Biochemist: The target is a peptidase inhibitor family I36 protein from Nonomuraea.

Target sequence: MKRVAIAGLMVAAGLVSSSSPATADAGGPKYGCAVGDICFYEDSGLTKKISTGQTGNWSGSGTYSATRAVFNNGTMGGFDHVNLTIRYTWENQVMEDTICVHVAEPRKAWLGIARFDFPLDPIRVQWVPADTVGCDV

Starting minibinder: VRWVDSDDDVDSIELTDDGELELTFRSPDGERKMRIGFDPDVDLNDPEAVELMFRAGRRQLERMRRRR

Modelled complex:
Amino acid sequence: MKRVAIAGLMVAAGLVSSSSPATADAGGPKYGCAVGDICFYEDSGLTKKISTGQTGNWSGSGTYSATRAVFNNGTMGGFDHVNLTIRYTWENQVMEDTICVHVAEPRKAWLGIARFDFPLDPIRVQWVPADTVGCDV
Amino acid sequence: VRWVDSDDDVDSIELTDDGELELTFRSPDGERKMRIGFDPDVDLNDPEAVELMFRAGRRQLERMRRRR
């Protein structure tokens, strides 16, 4: 009595764990950037992702050095925009500026992408509401 | 639609043919470019949509124009 499709049940549980959900949600991963993350790329075409993206607030340096593109795949609503502080060199000076990276918002044609023709180092990710000064339009 | 700023440190915001806003920052030593990505299906004949795109560009341009 091996009602025993039990081994099948265990395998099915393992298969469910090992088979990633192939069906992307409406906001599924894009450019290798998980839903809820902001991600950084060393190329302007978003084909060479640097490390893991950031789901929450973060500070650091060097982790994303040589960034040429940024993608905000955050979940829409609430704190869904990013005040991104970037460090770069211009005219022999180290510059630090904060830009707003809009969340990807298909209904308003926002791709959530910023590209740069110069390398930069993202040093702070701060998730903010859309009406934050510098993100509001 | 095209907007040009001829200030010493900030030169232009331009809408590219592929639907992105391109900010160009100029100095005596060269230029730097940043692009903000928009869906290529955006209606460029809708003045409200175009105004919003250029307002977003102006915001980023202002944040990067600061010099100490």

Structural biologist: All structures and binding outcomes here are computed predictions, not measurements.

Biochemist: The first mutant is F25Y/R35L/R66H. Binder Phe25 rests on target Trp90, Arg35 pairs backbones with target Arg115, and Arg66 has no steady partner. What happens to binding?

Structural biologist: It is predicted to weaken. Leu35 keeps the pairing, His66 grazes target Met95, and binder Ile36 gains target Trp110. But Tyr25 only brushes Trp90, so lost aromatic packing may be the cost.

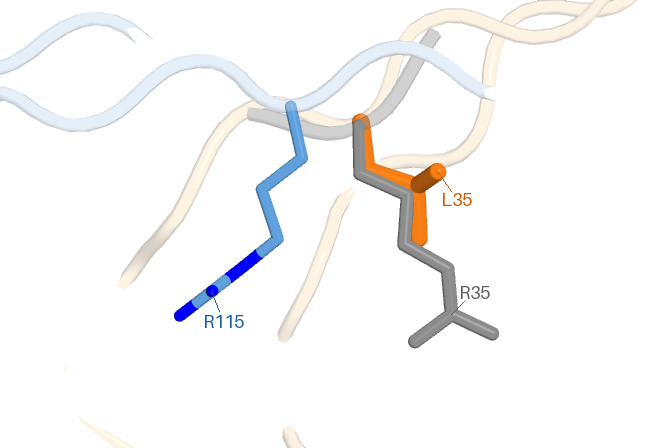
R35L beside target Arg115, with the old side chain gray, the new one orange and the target blue. The close-ups each come from a single predicted structure, whose polar contacts are dashed; only those that persist from model to model count as bonds in the text.

Biochemist: In the binder's helix, Arg55 touches target Val137 and Arg59 forms a salt bridge with target Asp136. Is R55F/R59K/R66D a weaker or stronger partner?

Structural biologist: Weaker, by prediction. Both interactions survive and Asp66 stays unengaged. A hydrogen bond to target Gly134 passes from binder Gln60 to Arg63, but the contacts offer no clear explanation.

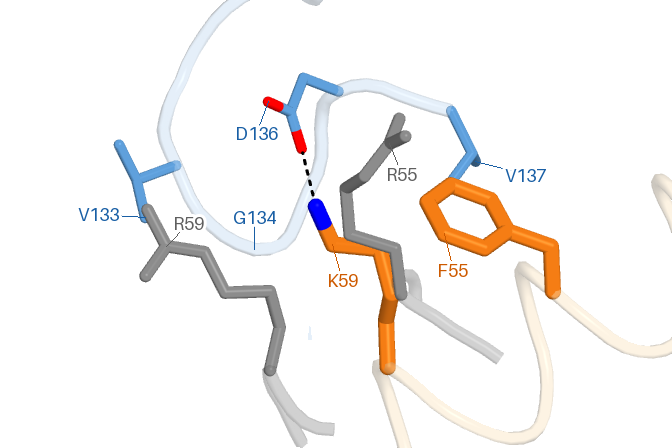
R59K and R55F near target Asp136 and Val137.

Biochemist: Could E22Q/M64W boost affinity? Binder Glu22 has no steady contact, while Met64 lies against target Tyr88, Asp97 and Ile99.

Structural biologist: No, predicted binding drops. Trp64 retains only Asp97, and binder Gln60 loses its bond to target Gly134. A rigid indole may fit here less well than flexible methionine.

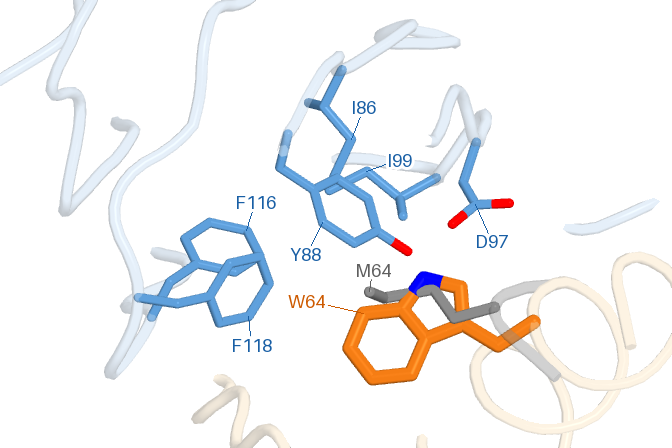
M64W among target Tyr88, Asp97 and Ile99.

Biochemist: Binder Arg32 touches target Trp90 and Phe118, and Lys33 bonds through its backbone to target Asp117. What does R32N/K33F do?

Structural biologist: It greatly impairs predicted binding, leaving no reliable placement from which to read contacts. Asparagine may be too short to span those two rings.

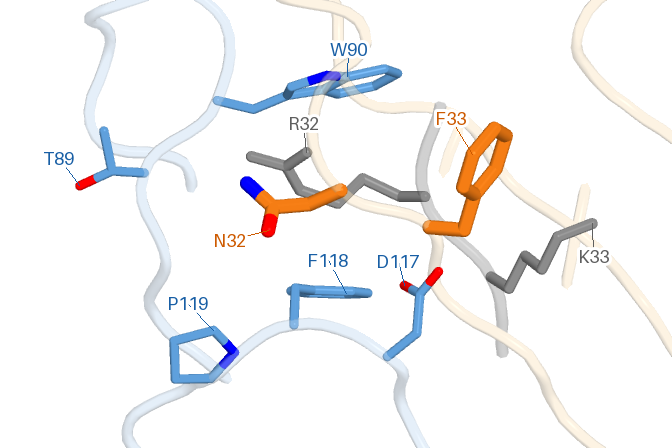
R32N and K33F overlaid on the earlier pose, near target Trp90, Asp117 and Phe118.

Biochemist: D29S/R32Y/R59L/M64Y replaces binder Asp29, close to the like-charged target Glu91, along with Arg32, Arg59 and Met64. Weaker or stronger?

Structural biologist: Far weaker in the prediction, with no dependable arrangement. Losing the salt bridge to target Asp136 while altering two packing residues could outweigh any relief of repulsion.

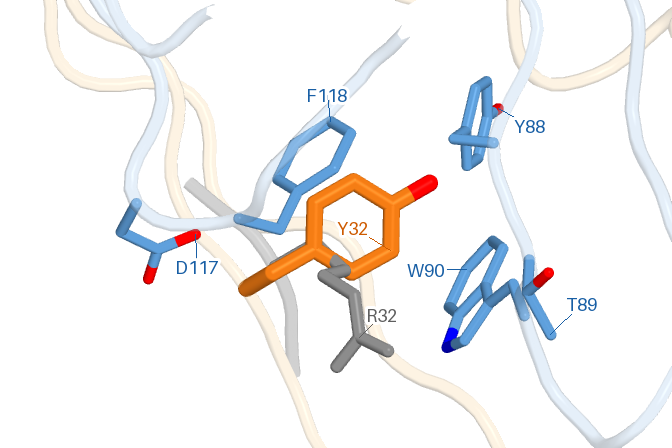
R32Y overlaid on the earlier pose, near target Trp90 and Phe118.

Biochemist: Binder Gln60 hydrogen-bonds to target Cys100 and Gly134, and Arg63 to target Asn83 and Thr98. Could R32Y/R59Q/Q60L/R63E raise affinity?

Structural biologist: No, computed binding falls sharply and the docking is uncertain. The helix probably needs its hydrogen-bond donors, and glutamate may be unwelcome near backbone carbonyls.

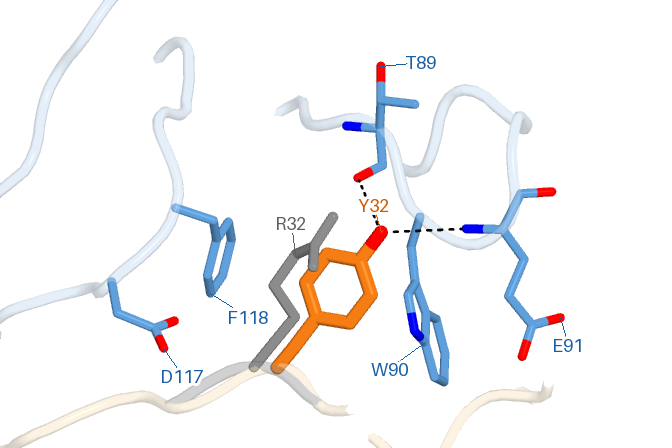
R32Y beside target Trp90, Glu91 and Phe118.

Biochemist: And G37P/D41A/M64W? Besides Met64, it replaces binder Gly37, which pairs backbones with target Leu111 and Ile113, and Asp41, which lacks a steady partner.

Structural biologist: Predicted binding suffers badly, and no clear complex emerges. Proline lacks the amide hydrogen used in strand pairing, a plausible cause, though Trp64 may contribute.

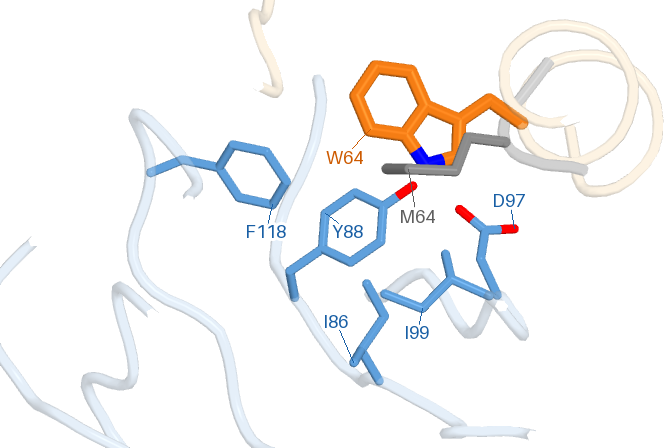
M64W near target Ile86, Tyr88 and Ile99.

Biochemist: Binder Glu20 forms a salt bridge with target Arg115. Is E20R/R32N/Q60F/R66Q, which also replaces the contacting Arg32 and Gln60, weaker or stronger?

Structural biologist: Much weaker, the model suggests, with its position unresolved. Arg20 would face another positive charge, and Phe60 cannot make glutamine's hydrogen bonds; either could matter, as could shortening Arg32.

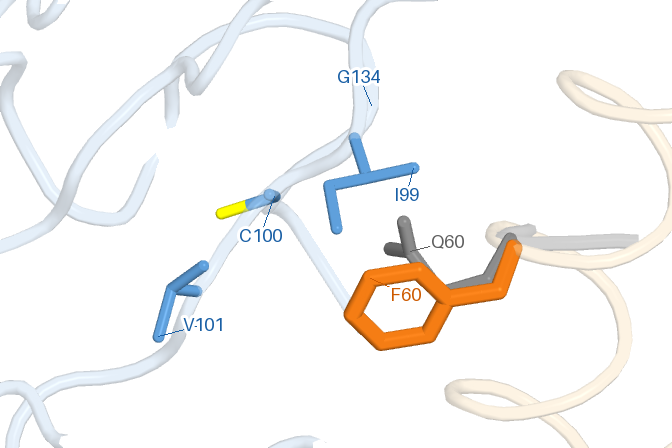
Q60F overlaid on the earlier pose, near target Cys100 and Gly134.

Biochemist: Could D29E/M34R/M64L/R67I help? Binder Met34 sits against target Phe116, and Arg67 against target Trp90.

Structural biologist: No, binding is expected to be far poorer, and the new contacts are unknown. Arg34 may push a charge into a hydrophobic patch, while Glu29 keeps an acid near target Glu91.

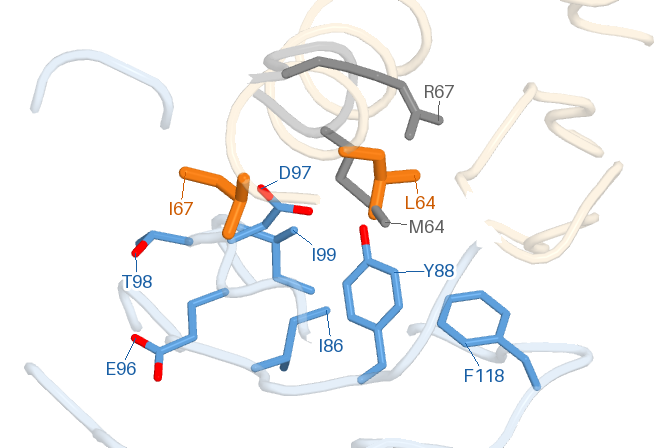
R67I and M64L overlaid on the earlier pose, near target Tyr88, Asp97 and Ile99.

Biochemist: Binder Ser27 touches target Trp90 and hydrogen-bonds to Glu91, while Phe38 lies on target Ala109 and Trp110. How does S27W/F38Y affect binding?

Structural biologist: It severely impairs it in the model, which finds no convincing fit. Tryptophan may crowd the serine's site, or tyrosine's hydroxyl may be awkward to bury.

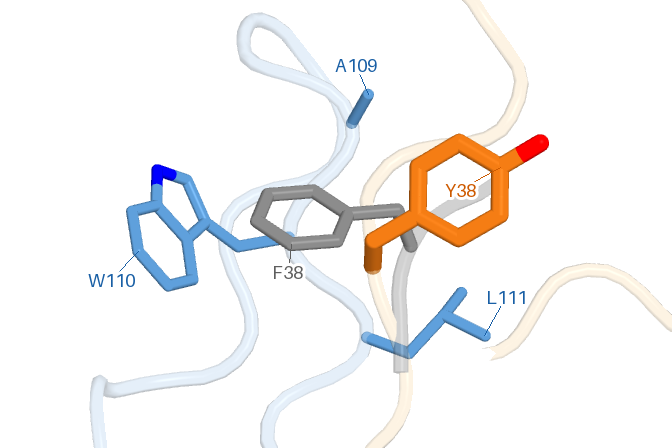
F38Y overlaid on the earlier pose, beside target Ala109 and Trp110.

Biochemist: R35M/G37D/F38Y/R66M alters the binder stretch running along target Ala109 to Arg115, plus the unengaged Arg66. A weaker or stronger partner?

Structural biologist: Far weaker, by prediction, without a trustworthy placement. Asp37 would put a charge beside the hydrophobic target Leu111 and Ile113, though Tyr38 is also suspect.

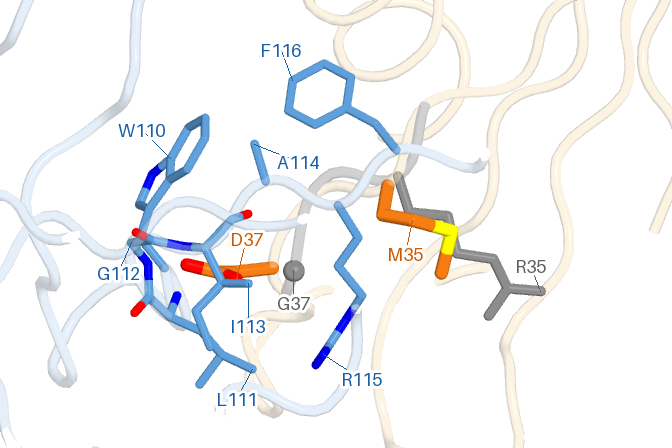
G37D and R35M overlaid on the earlier pose, along target Leu111, Ile113 and Arg115.

Biochemist: Binder Asp39 pairs backbones with target Ala109, and Ala56, like Phe38, touches target Trp110. Could K33M/F38V/D39E/A56I tighten binding?

Structural biologist: No, predicted binding plunges, and the geometry is unclear. Valine may leave Trp110 poorly covered, and beta-branched isoleucine may sit badly in the helix.

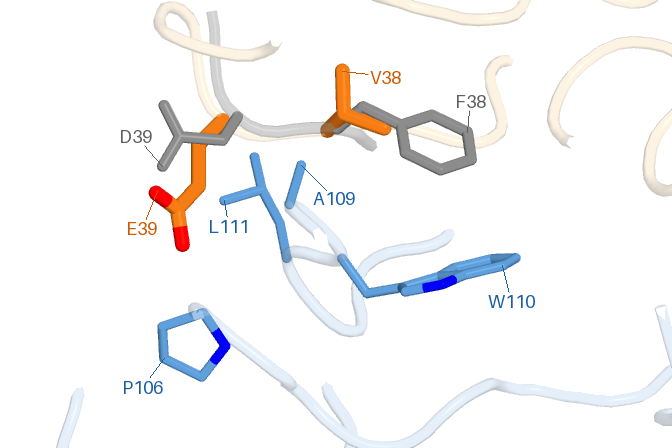
D39E and F38V overlaid on the earlier pose, near target Ala109 and Trp110.

Biochemist: What about G37P/L52E? Binder Gly37 pairs with the target's backbone, and Leu52 touches target Val137.

Structural biologist: Modelled binding is greatly impaired, with no settled orientation. Proline disrupting the pairing is again my inference, although it is never changed alone.

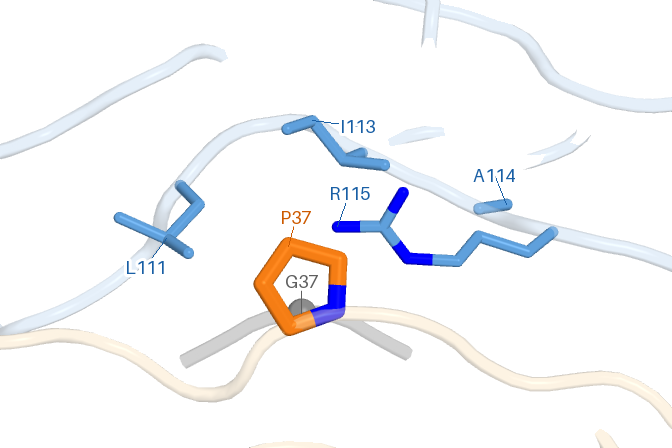
G37P overlaid on the earlier pose, beside target Leu111 and Ile113.

Biochemist: D29S/G37A changes that same glycine and the binder aspartate near target Glu91. Weaker or stronger?

Structural biologist: Stronger, by prediction, so it replaces the start as the working design. Ser29 hydrogen-bonds to Glu91, presumably relieving repulsion. Ala37 keeps the backbone bonds to target Leu111 and Ile113 and now also nestles against both, suggesting room for a methyl group. Either change could be responsible.

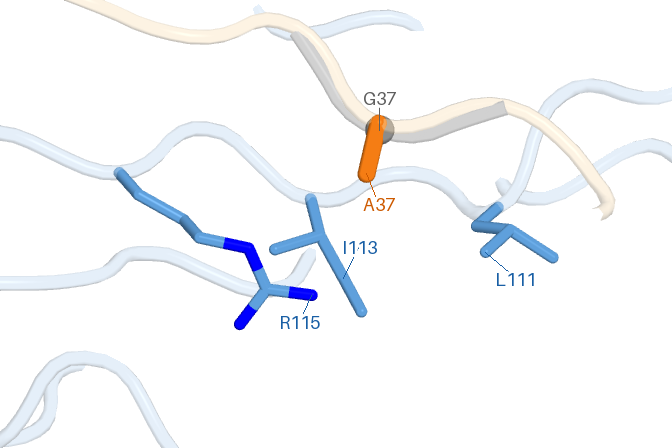
G37A beside target Leu111 and Ile113, with the old binder overlaid on the new pose.

Biochemist: Could D11E/E14Q/D18R increase affinity? None of these binder residues steadily touches the target.

Structural biologist: No, it is predicted to bind far worse than the working design and cannot be placed reliably. Direct contacts don't explain this; the binder's fold or charge balance might be disturbed.

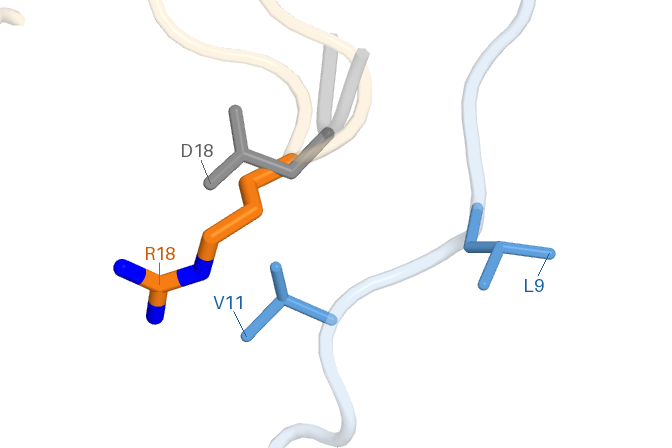
D18R overlaid on the earlier pose, near target Leu9 and Val11.

Biochemist: And S6D/M64W? Binder Ser6 has no steady partner, and Met64 occupies the patch around target Tyr88.

Structural biologist: It impairs predicted binding. Trp64 keeps target Asp97 and Ile99 and reaches Phe116 and Phe118, but loses Tyr88. The binder shifts, and its Arg32, Arg59 and Gln60 each lose a contact. Accommodating the larger ring seems to cost interactions elsewhere.

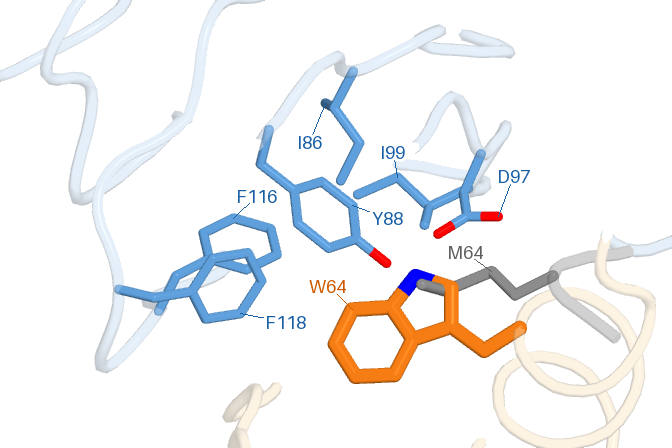
M64W among target Tyr88, Ile99, Phe116 and Phe118.

Biochemist: In the working design, Leu52 touches target Trp110 and Val137, Ala56 only Trp110, and Arg66 nothing steadily. Is L52E/A56F/R66P weaker or stronger?

Structural biologist: Stronger in the model, and all three changes carry forward. Phe56 reaches target Cys100, His102, Trp110, Cys135 and Val137. Glu52 keeps leucine's contacts, Pro66 skims target Trp90, and binder Met64 gains target Ile86. The phenyl ring plausibly fills a hollow that alanine leaves empty, though its contribution isn't isolated.

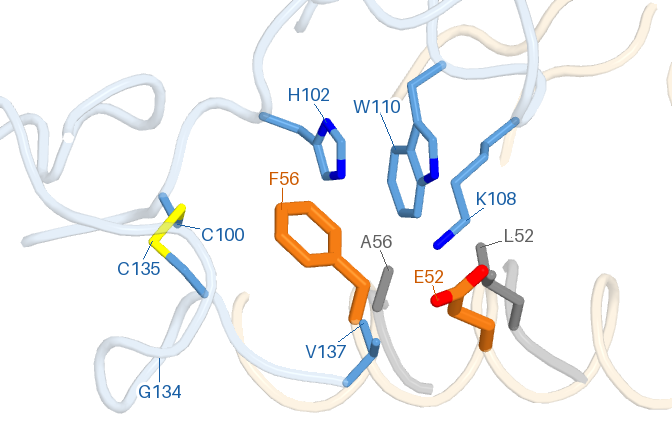
A56F and L52E near target Cys100, His102, Trp110, Cys135 and Val137.

Biochemist: Could V4S/L44R/N45D/P47E boost binding? These binder positions have no lasting target contacts.

Structural biologist: Yes, predicted binding improves, making this the working design. The new residues stay unengaged and binder Glu52 loses target Trp110, so the contacts don't account for the gain.

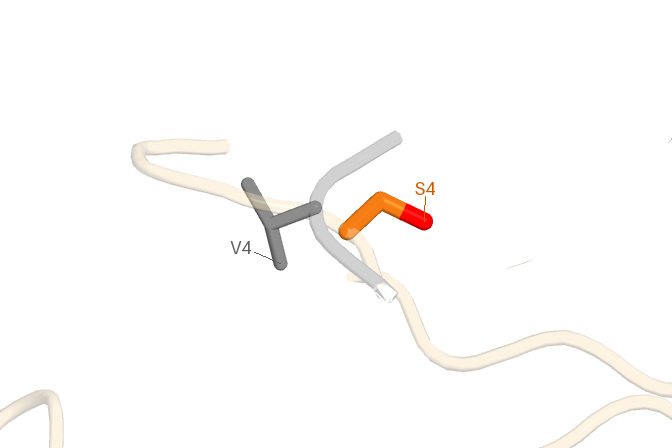
V4S, with no target residue close enough to draw.

Biochemist: Which design is best overall?

Structural biologist: That one, combining D29S/G37A, L52E/A56F/R66P and V4S/L44R/N45D/P47E. It is predicted to bind far better than the start, with a confidently modelled interface.

Final sequence: VRWSDSDDDVDSIELTDDGELELTFRSPSGERKMRIAFDPDVDRDDEEAVEEMFRFGRRQLERMRPRR

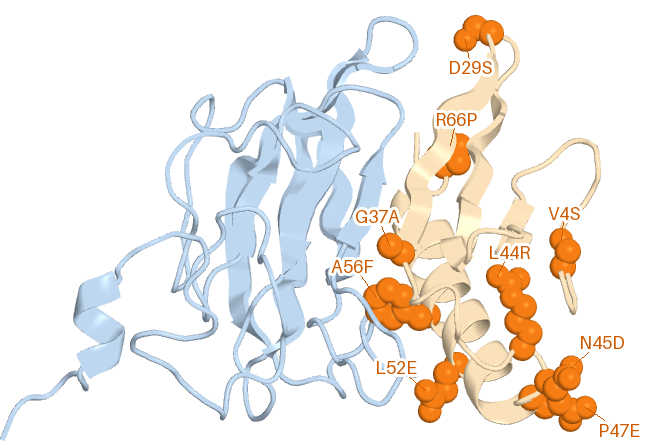
The final complex, with the target pale blue, the binder pale orange and side chains that differ from the start as orange spheres.

Biochemist: What does this target want from a binder?

Structural biologist: The predictions favor backbone pairing from binder positions 33, 35, 37 and 39 to the target between Ala109 and Asp117, with small, nonpolar alanine at 37. Around that, they favor phenylalanines at 25 against target Trp90 and at 38 and 56 against target Trp110, flexible methionines at 34 and 64, and a long Arg32 across target Trp90 and Phe118.

The preferred polar contacts are binder serines at 27 and 29 with target Glu91, Glu20 with target Arg115, Arg59 with target Asp136, and Gln60 and Arg63 with the target's backbone.

Because the changes come in groups, individual preferences remain inferences. The predictions argue against proline or aspartate at binder position 37, tryptophan at 64, replacing Arg32 or Phe38, and stripping the helix of its hydrogen-bond donors.